The starting design was a 93-residue minibinder that laid a β-sheet and a helix against NuoE, a subunit of NADH-quinone oxidoreductase from Dehalococcoidia.

Target sequence: MATTVINVLNQYSRDRRNLIPILQKVQEKEKYLSSESISEISIYLGISENDVYSVASFYSQFRFIKPGEHTVKVCLGTACHVRGGARVLETVERELKIKPGQTTADGKYSLETVACIGACALAPTMVLDNEVQRSMTPQKVVDLLKSKNKAENDAK

Starting design: MRLIELLREYFREIEKKAGVKAELVVVEEGENIRIQMAFFFRLNGELFTAANDKELPASDEEAIKREFRKMLRHLAFALPEKEDFLKEIIERV

Predicted complex (target, then binder):
């Protein structure tokens, strides 16, 4: 944890412009941005912890909890909002029994919301492990998660 | 609304000069607007989305400008080589 962050930091100057690359590298190695990692980055760059967190939380790529094996991101941006993105989110929450920012008890799925995916014509959208799922409905959510679980069981 | 047209012009300029994909979506909802500002770019091979989605009074142009400037400051953190250009836009708004 601290050793990993220190090794990453040593690859970068203390320039504030390195904030995003540092966050990326730390997350690559630790899988998420722990409060301890944020504190170390804050000290190294001379940026308050609140500012590090504020910047990092603004981008959809950064995680602040230990992720599950798979990630689900539901778009709640303006285009998806008007086409029923909230109902898609409700269905995911019901199927996985978690809220955004949580990981299932078996460690299999993490759930997040995002403001925009850049595919408004495909709204409502959901991202499963970096694959954009388009024109989502409650039925498609159920079918998609069932298909994912079956594929994993078969691979075991 | 004239501010929204100006922001669309700035979004096109940012796309061109900062080398990002940009989207501005505005939906009027009574006396409010719902405004989504998004930039898409790559850092070290990874696709990043920087987005802000707010519901604001349509008459509160300063709040809209404040959210736009906030977006540009975040983008400048991600693309430091474009910081001077983005600051120039912030000053013009």
């Amino acid at each position: 944890m601290a050793t990993t962050v220190i090794n990453v930091l040593n690859q970068y100057s203390r320039d504030r412009r390195n904030l995003i690359p540092i966050l990326q590298k730390v997350q690559e190695k630790e899988k998420y941005l722990s409060s301890e990692s944020i504190s170390e980055i804050s000290i190294y760059l001379g940026i308050s912890e609140n500012d590090v967190y504020s910047v990092a939380s603004f981008y959809s790529q950064f995680r602040f909890i230990k992720p599950g094996e798979h990630t689900v991101k539901v778009c709640l941006g303006t285009a998806c909002h008007v086409r029923g993105g909230a109902r898609v989110l409700e269905t995911v929450e019901r199927e996985l029994k978690i809220k955004p920012g949580q990981t299932t008890a078996d460690g299999k799925y993490s759930l997040e919301t995002v403001a925009c995916i850049g595919a408004c014509a495909l709204a409502p959208t959901m991202v499963l492990d970096n694959e954009v799922q388009r024109s989502m409905t409650p039925q498609k959510v159920v079918d998609l998660l069932k298909s994912k679980n079956k594929a994993e069981n078969d691979a075991k | 609304m004239r501010l929204i047209e100006l922001l669309r012009e700035y979004f096109r300029e940012i796309e061109k000069k900062a080398g990002v994909k940009a989207e501005l979506v505005v939906v009027e909802e009574g006396e409010n607007i719902r405004i989504q500002m998004a930039f898409f770019f790559r850092l070290n091979g990874e696709l990043f989305t920087a987005a802000n989605d707010k519901e604001l009074p349509a008459s509160d142009e300063e709040a809209i400008k404040r959210e736009f400037r906030k977006m540009l400051r975040h983008l400048a953190f991600a693309l430091p080589e474009k910081e001077d250009f983005l600051k120039e836009i912030i000053e013009r708004v």

The binder's third strand formed a backbone hydrogen bond with the target's S60, while its second helix covered the target's L19, V55, F58 and Y59. Elsewhere, the sheet reached target loop residues C116 to G118 and helical residues T78 and H81. All structures and binding outcomes here came from computer prediction, not experiment.

The first step, F48M/T49I on the third strand, was predicted to be advantageous. I49 kept the backbone bond to the target's S60 and added contact with its C116 and I117, plausibly a good setting for a nonpolar side chain. M48 touched less than phenylalanine had, retaining the target's Y59 and F62. Neither replacement could be credited alone, and both entered the working design.

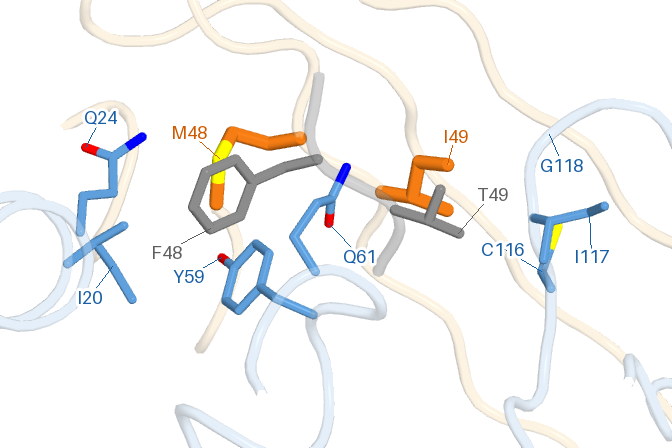
F48M/T49I near target Y59, Q61, C116 and I117, with old side chains gray, new ones orange and target residues blue. Dashes in these pictures mark polar contacts in a single prediction; the description keeps to bonds found in a majority of the models.

With M48L/E67L, predicted affinity was essentially unchanged. Leucine stayed against the target's Y59 and traded F62 for Q61, while binder position 67 had no lasting contact either way. The pair was not kept.

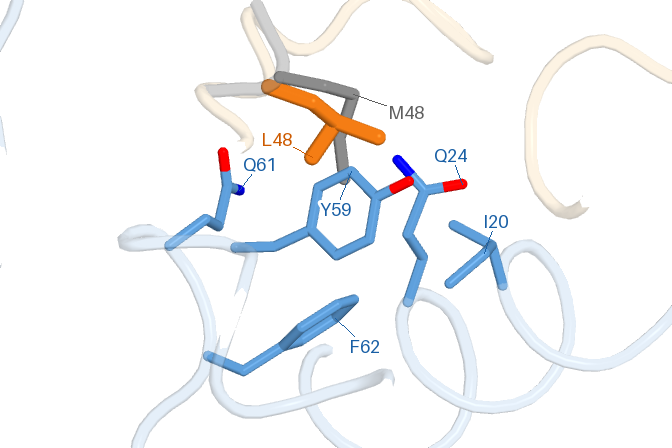
M48L with target I20, Q24, Y59, Q61 and F62.

E23R/F77R was predicted to be severely damaging. The binder's E23 had touched the target's C120, and F77, on the second helix, had rested against the target's R16 and V55. No reliable bound structure emerged, but a positive charge beside R16 and a nonpolar valine was a plausible liability.

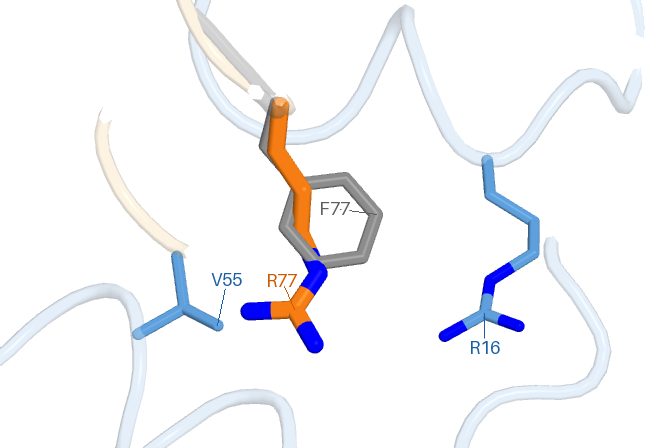
F77R laid onto the earlier pose, with target R16 and V55.

For A50I/F77N, predicted affinity was far lower, and the binder could not be placed with confidence. Isoleucine might have crowded the target's Y59, which the small A50 had touched, or asparagine might have covered the target's V55 poorly. Both pairs involving position 77 were discarded.

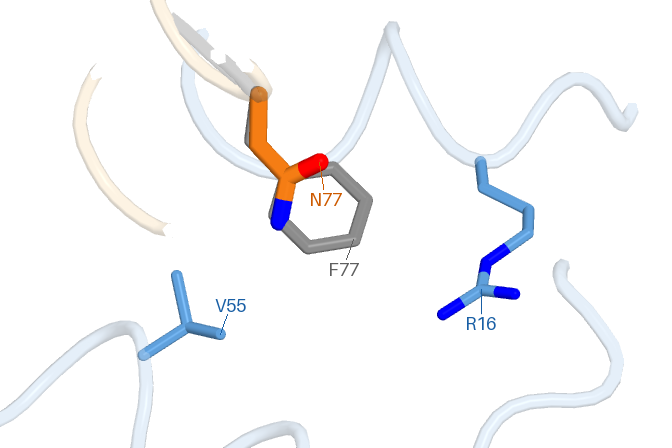
F77N laid onto the earlier pose, with target R16 and V55.

V27E/D53E was predicted to be damaging. On the third strand, E53 preserved aspartate's hydrogen bonds to the target's T78 but lost contact with G77. On the first, E27 gave up valine's contacts with the target's T78 and V82, perhaps because a carboxylate prefers water to that surface. The working design stood.

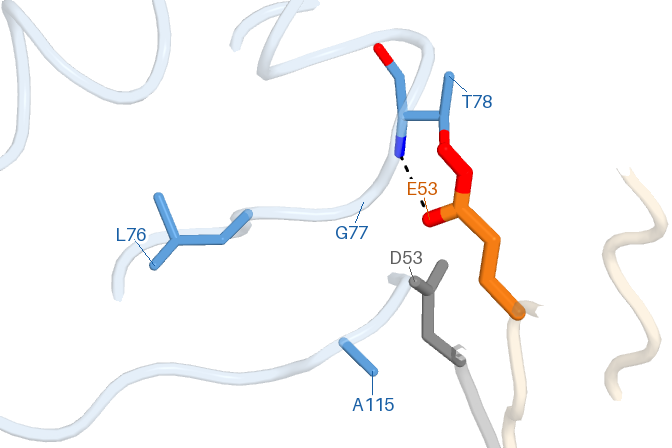
D53E with target L76, G77, T78 and A115.

Next, I35N/F41Y gave much lower predicted affinity and was dropped. Both positions lay on the second strand, where I35 had only grazed the target's T78 and F41 had met its Y59. With no dependable complex to inspect, the cause stayed open, though added polarity could have disturbed the interface or the binder's own core.

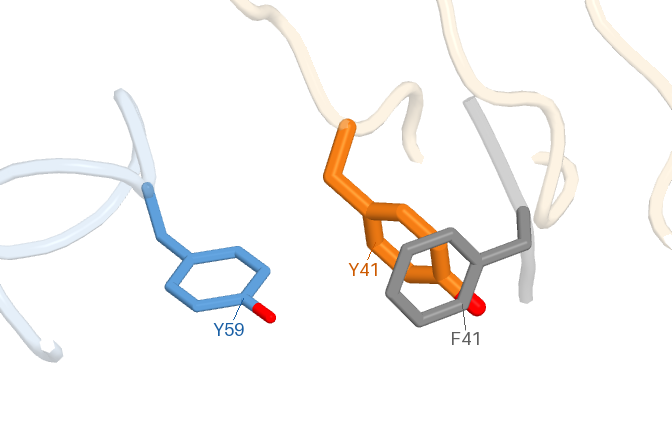
F41Y laid onto the earlier pose, with target Y59.

L43F/F77Y was predicted to be tolerated. F43 spread from the target's I20 onto P21 and Q24 but lost a backbone bond to Q24. Y77 added the target's L19 and I47 to R16 and V55, suggesting that this patch accommodated aromatic rings. The wider contact brought no predicted gain, and neither replacement stayed.

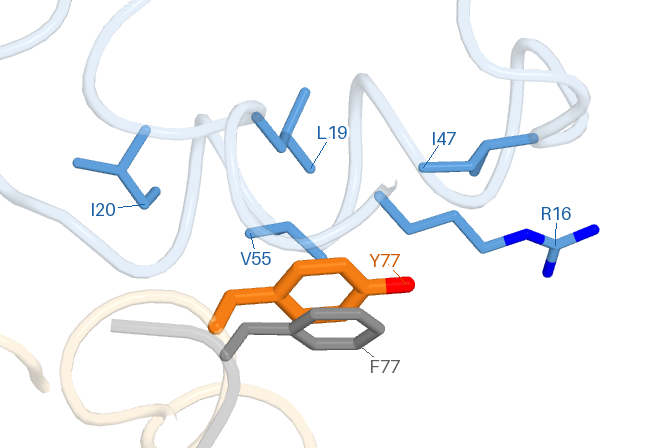
F77Y with target R16, L19, I20, I47 and V55.

Predicted affinity was higher with A50G/D53V. Glycine only brushed the target's F58 and Y59. Valine abandoned aspartate's hydrogen bonds to the target's T78 and settled against its A115, while the binder's Q36 bonded to the T78 backbone. One reading was that a compact nonpolar group cost less to bury than a charge, although glycine might have contributed too. This became the working design.

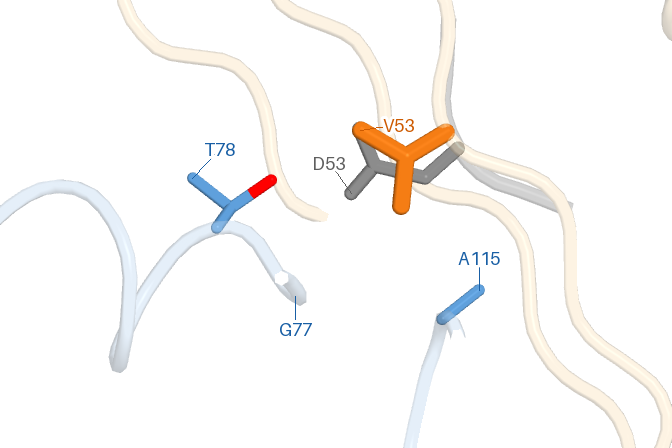
D53V with target G77, T78 and A115.

F40H/F77W left predicted affinity about level and was set aside. Histidine, on the second strand, kept the target's G118 but lost C116. Tryptophan covered the target's L19, I47 and V55, as phenylalanine did in this design, and also reached R16, again consistent with room for an aromatic ring.

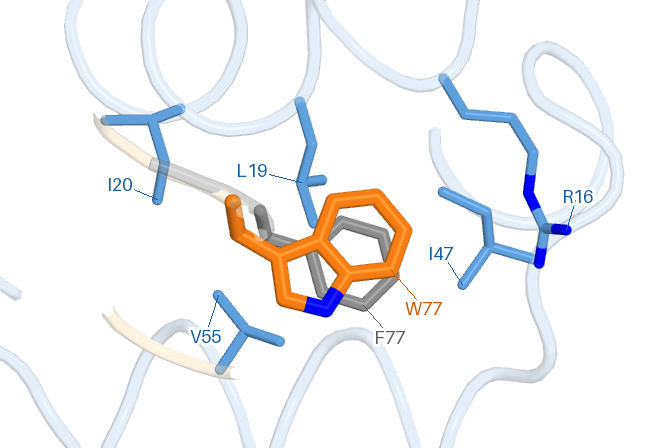
F77W with target R16, L19, I20, I47 and V55.

The pair Q36L/L43A was predicted to be tolerated, but was not adopted. Leucine could not make glutamine's side-chain hydrogen bond, yet bonded to the target's T78 through its own backbone. Alanine no longer reached the target's I20. Apparently neither original side chain on this second strand was essential.

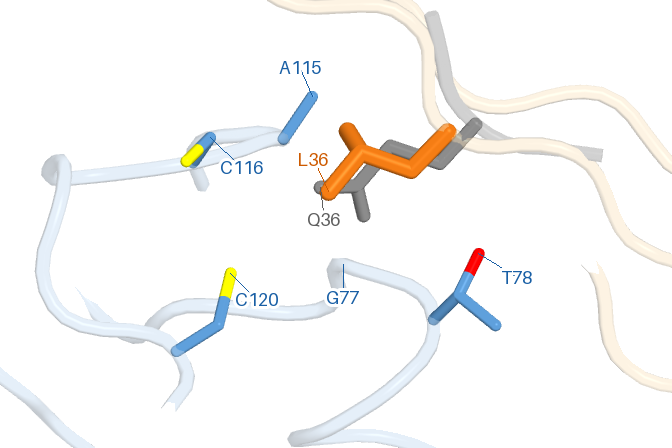
Q36L with target G77, T78, A115, C116 and C120.

N44T/V53I lowered predicted affinity sharply, leaving no trustworthy placement, and was rejected. The binder's loop residue N44 had hydrogen-bonded to the target's Q24, and V53 had sat against its A115. Threonine might have fallen short of Q24, or isoleucine might have fitted awkwardly; the step could not separate these possibilities.

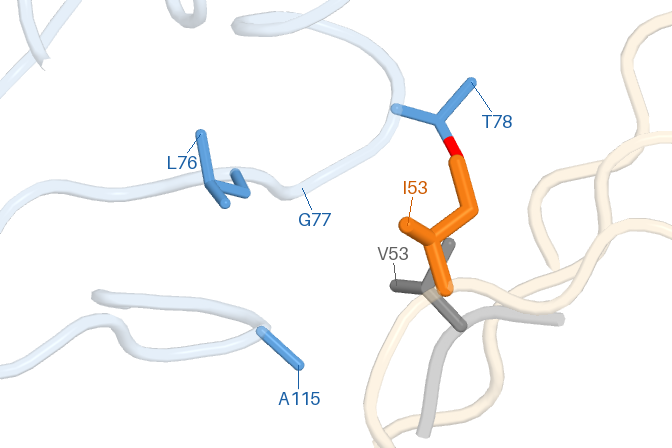
V53I laid onto the earlier pose, with target L76, G77, T78 and A115.

Q36N/I49K made little difference to predicted affinity. The shorter N36 bonded to the target's backbone at T78 and A115 and touched I117. K49 lost isoleucine's contacts with the target's C116 and I117 but preserved the backbone pairing with S60, which needs no particular side chain. Gains and losses might have cancelled, and the working design remained.

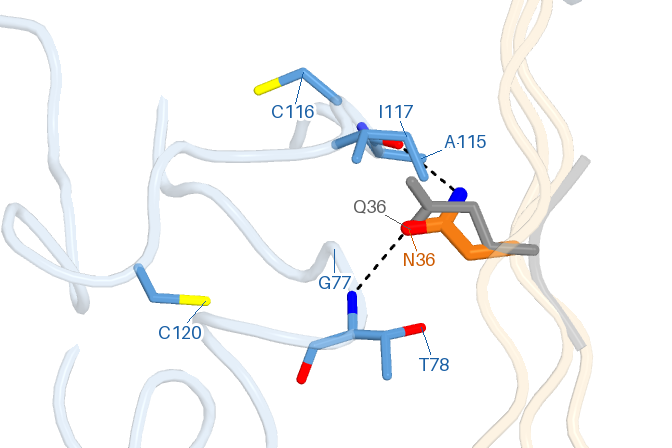
Q36N with target G77, T78, A115, C116, I117 and C120.

Q36N/F41N was predicted to be highly damaging and was not retained. No convincing bound arrangement was found. Since Q36N had just been tolerated with another partner, suspicion fell on the loss of F41, whose ring had lain against the target's Y59. Both polar replacements at this position had now accompanied large predicted losses.

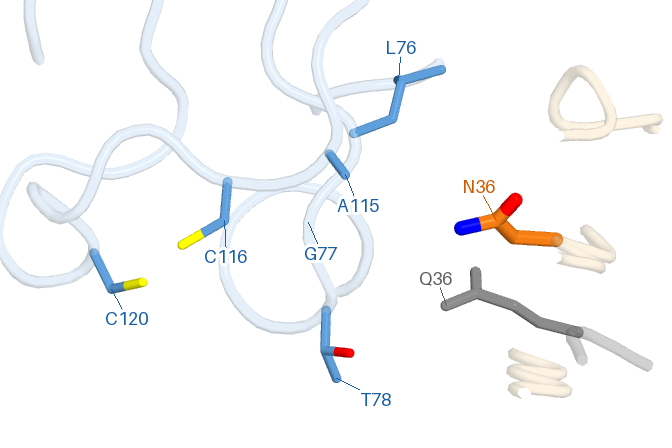
Q36N with target L76, G77, T78, A115, C116 and C120.

For V25T/R34A, predicted affinity held roughly steady. Threonine, similar in shape to valine, still touched the target's T78 from the first strand. On the second, alanine gave up arginine's bond to the target's L76 backbone and its contact with H81, suggesting that these were dispensable. The pair was left behind.

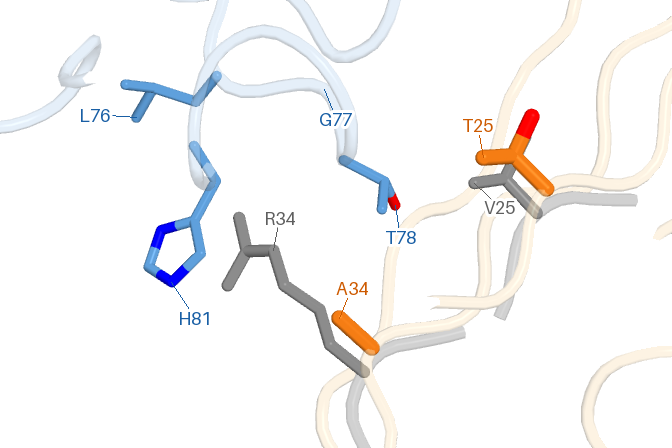
V25T/R34A with target L76, G77, T78 and H81.

L47E/M71S was predicted to be advantageous and joined the working design. On the third strand, E47 only skimmed the target's Q61, as leucine had, and on the second helix S71 touched the target's F58, as methionine had. The binder's V27 regained the target's V82, but it had also done so in neutral steps, so the contacts did not explain the gain.

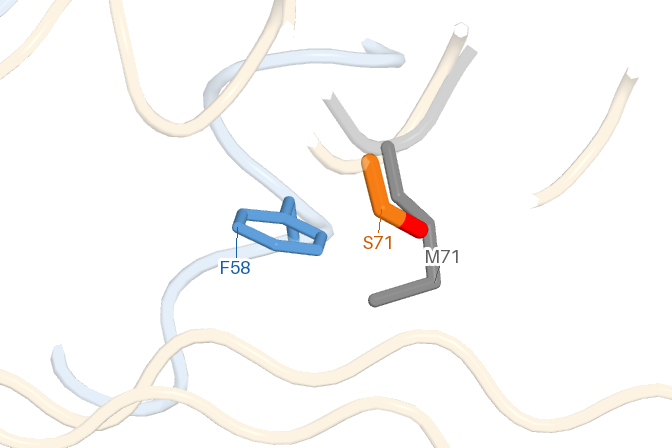
M71S with target F58.

With V25G/R34L, predicted affinity stayed much the same, and the pair was not carried forward. Glycine almost lost touch with the target's T78. Leucine covered the target's T78 and H81 without arginine's bond to L76, further suggesting that position 34 needed no charge.

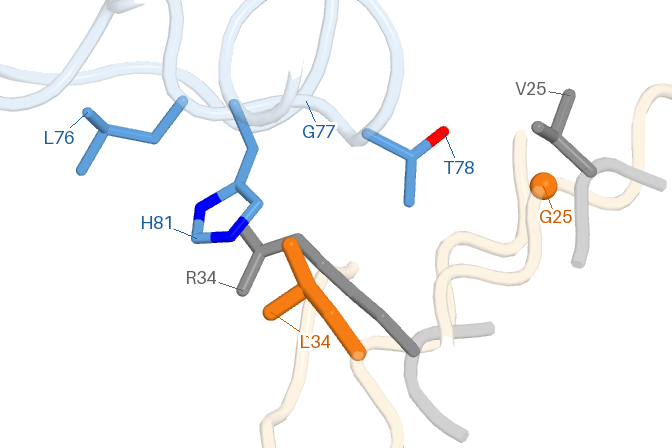
V25G/R34L with target L76, G77, T78 and H81.

Y10F/K21R was predicted to be tolerated and was not taken up. Position 10, on the first helix, made no stable target contact with either ring, and R21, on the first strand, just grazed the target's G118. Such conservative replacements away from the main contacts would be expected to matter little.

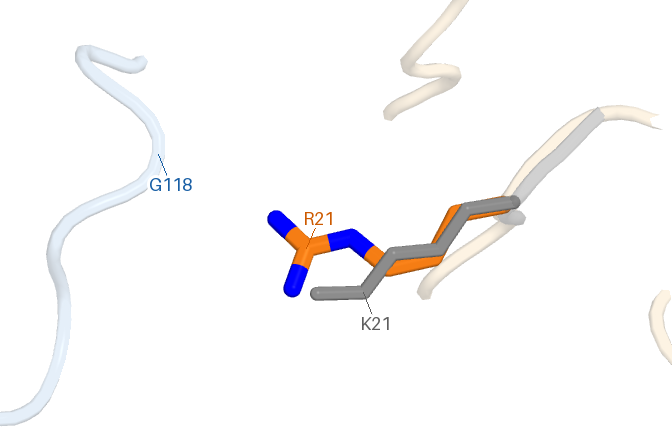
K21R with target G118.

The best design overall therefore carried L47E/F48M/T49I/A50G/D53V/M71S. Its interface was modelled with confidence, and its predicted affinity was far higher than that of the start.

Final design: MRLIELLREYFREIEKKAGVKAELVVVEEGENIRIQMAFFFRLNGEEMIGANVKELPASDEEAIKREFRKSLRHLAFALPEKEDFLKEIIERV

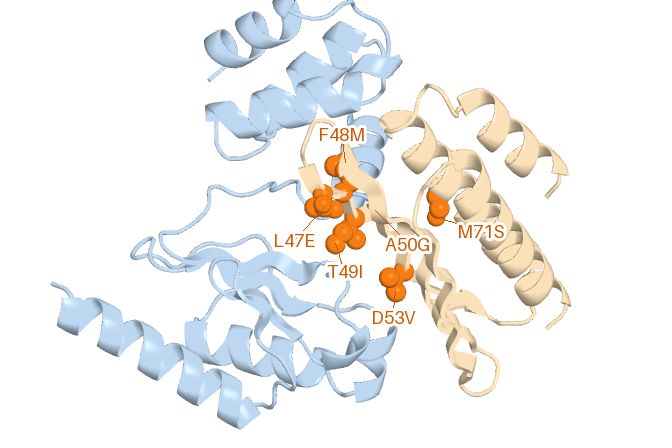
The whole final complex, with the target pale blue, the binder pale orange and side chains that differ from the start as orange spheres.

What, then, did this target want? The predictions favored a binder strand paired with the target's backbone, position 49 to S60 and position 51 to F58, with nonpolar side chains around it. They favored phenylalanine at 41 against the target's Y59, and an aromatic ring at 77 over the target's R16, L19, I47 and V55. Methionine or leucine served at 48, and the best design combined isoleucine at 49, glycine at 50 and valine at 53 beside the target's A115. It also had glutamate at 47 and serine at 71, for unclear reasons, and retained N44 and H74, which hydrogen-bonded to the target's Q24 and S54. Binder positions 25, 34, 36 and 43 accepted varied side chains.

The predictions argued against arginine or asparagine at 77, tyrosine or asparagine at 41, isoleucine at 50 or 53, threonine at 44, and glutamates at 27 and 53, and they also cast doubt on arginine at 23 and asparagine at 35. Because every replacement was tried in a pair, these cautions applied most firmly to the combinations, and the repeated patterns at 41 and 77 offered the strongest guidance on single positions.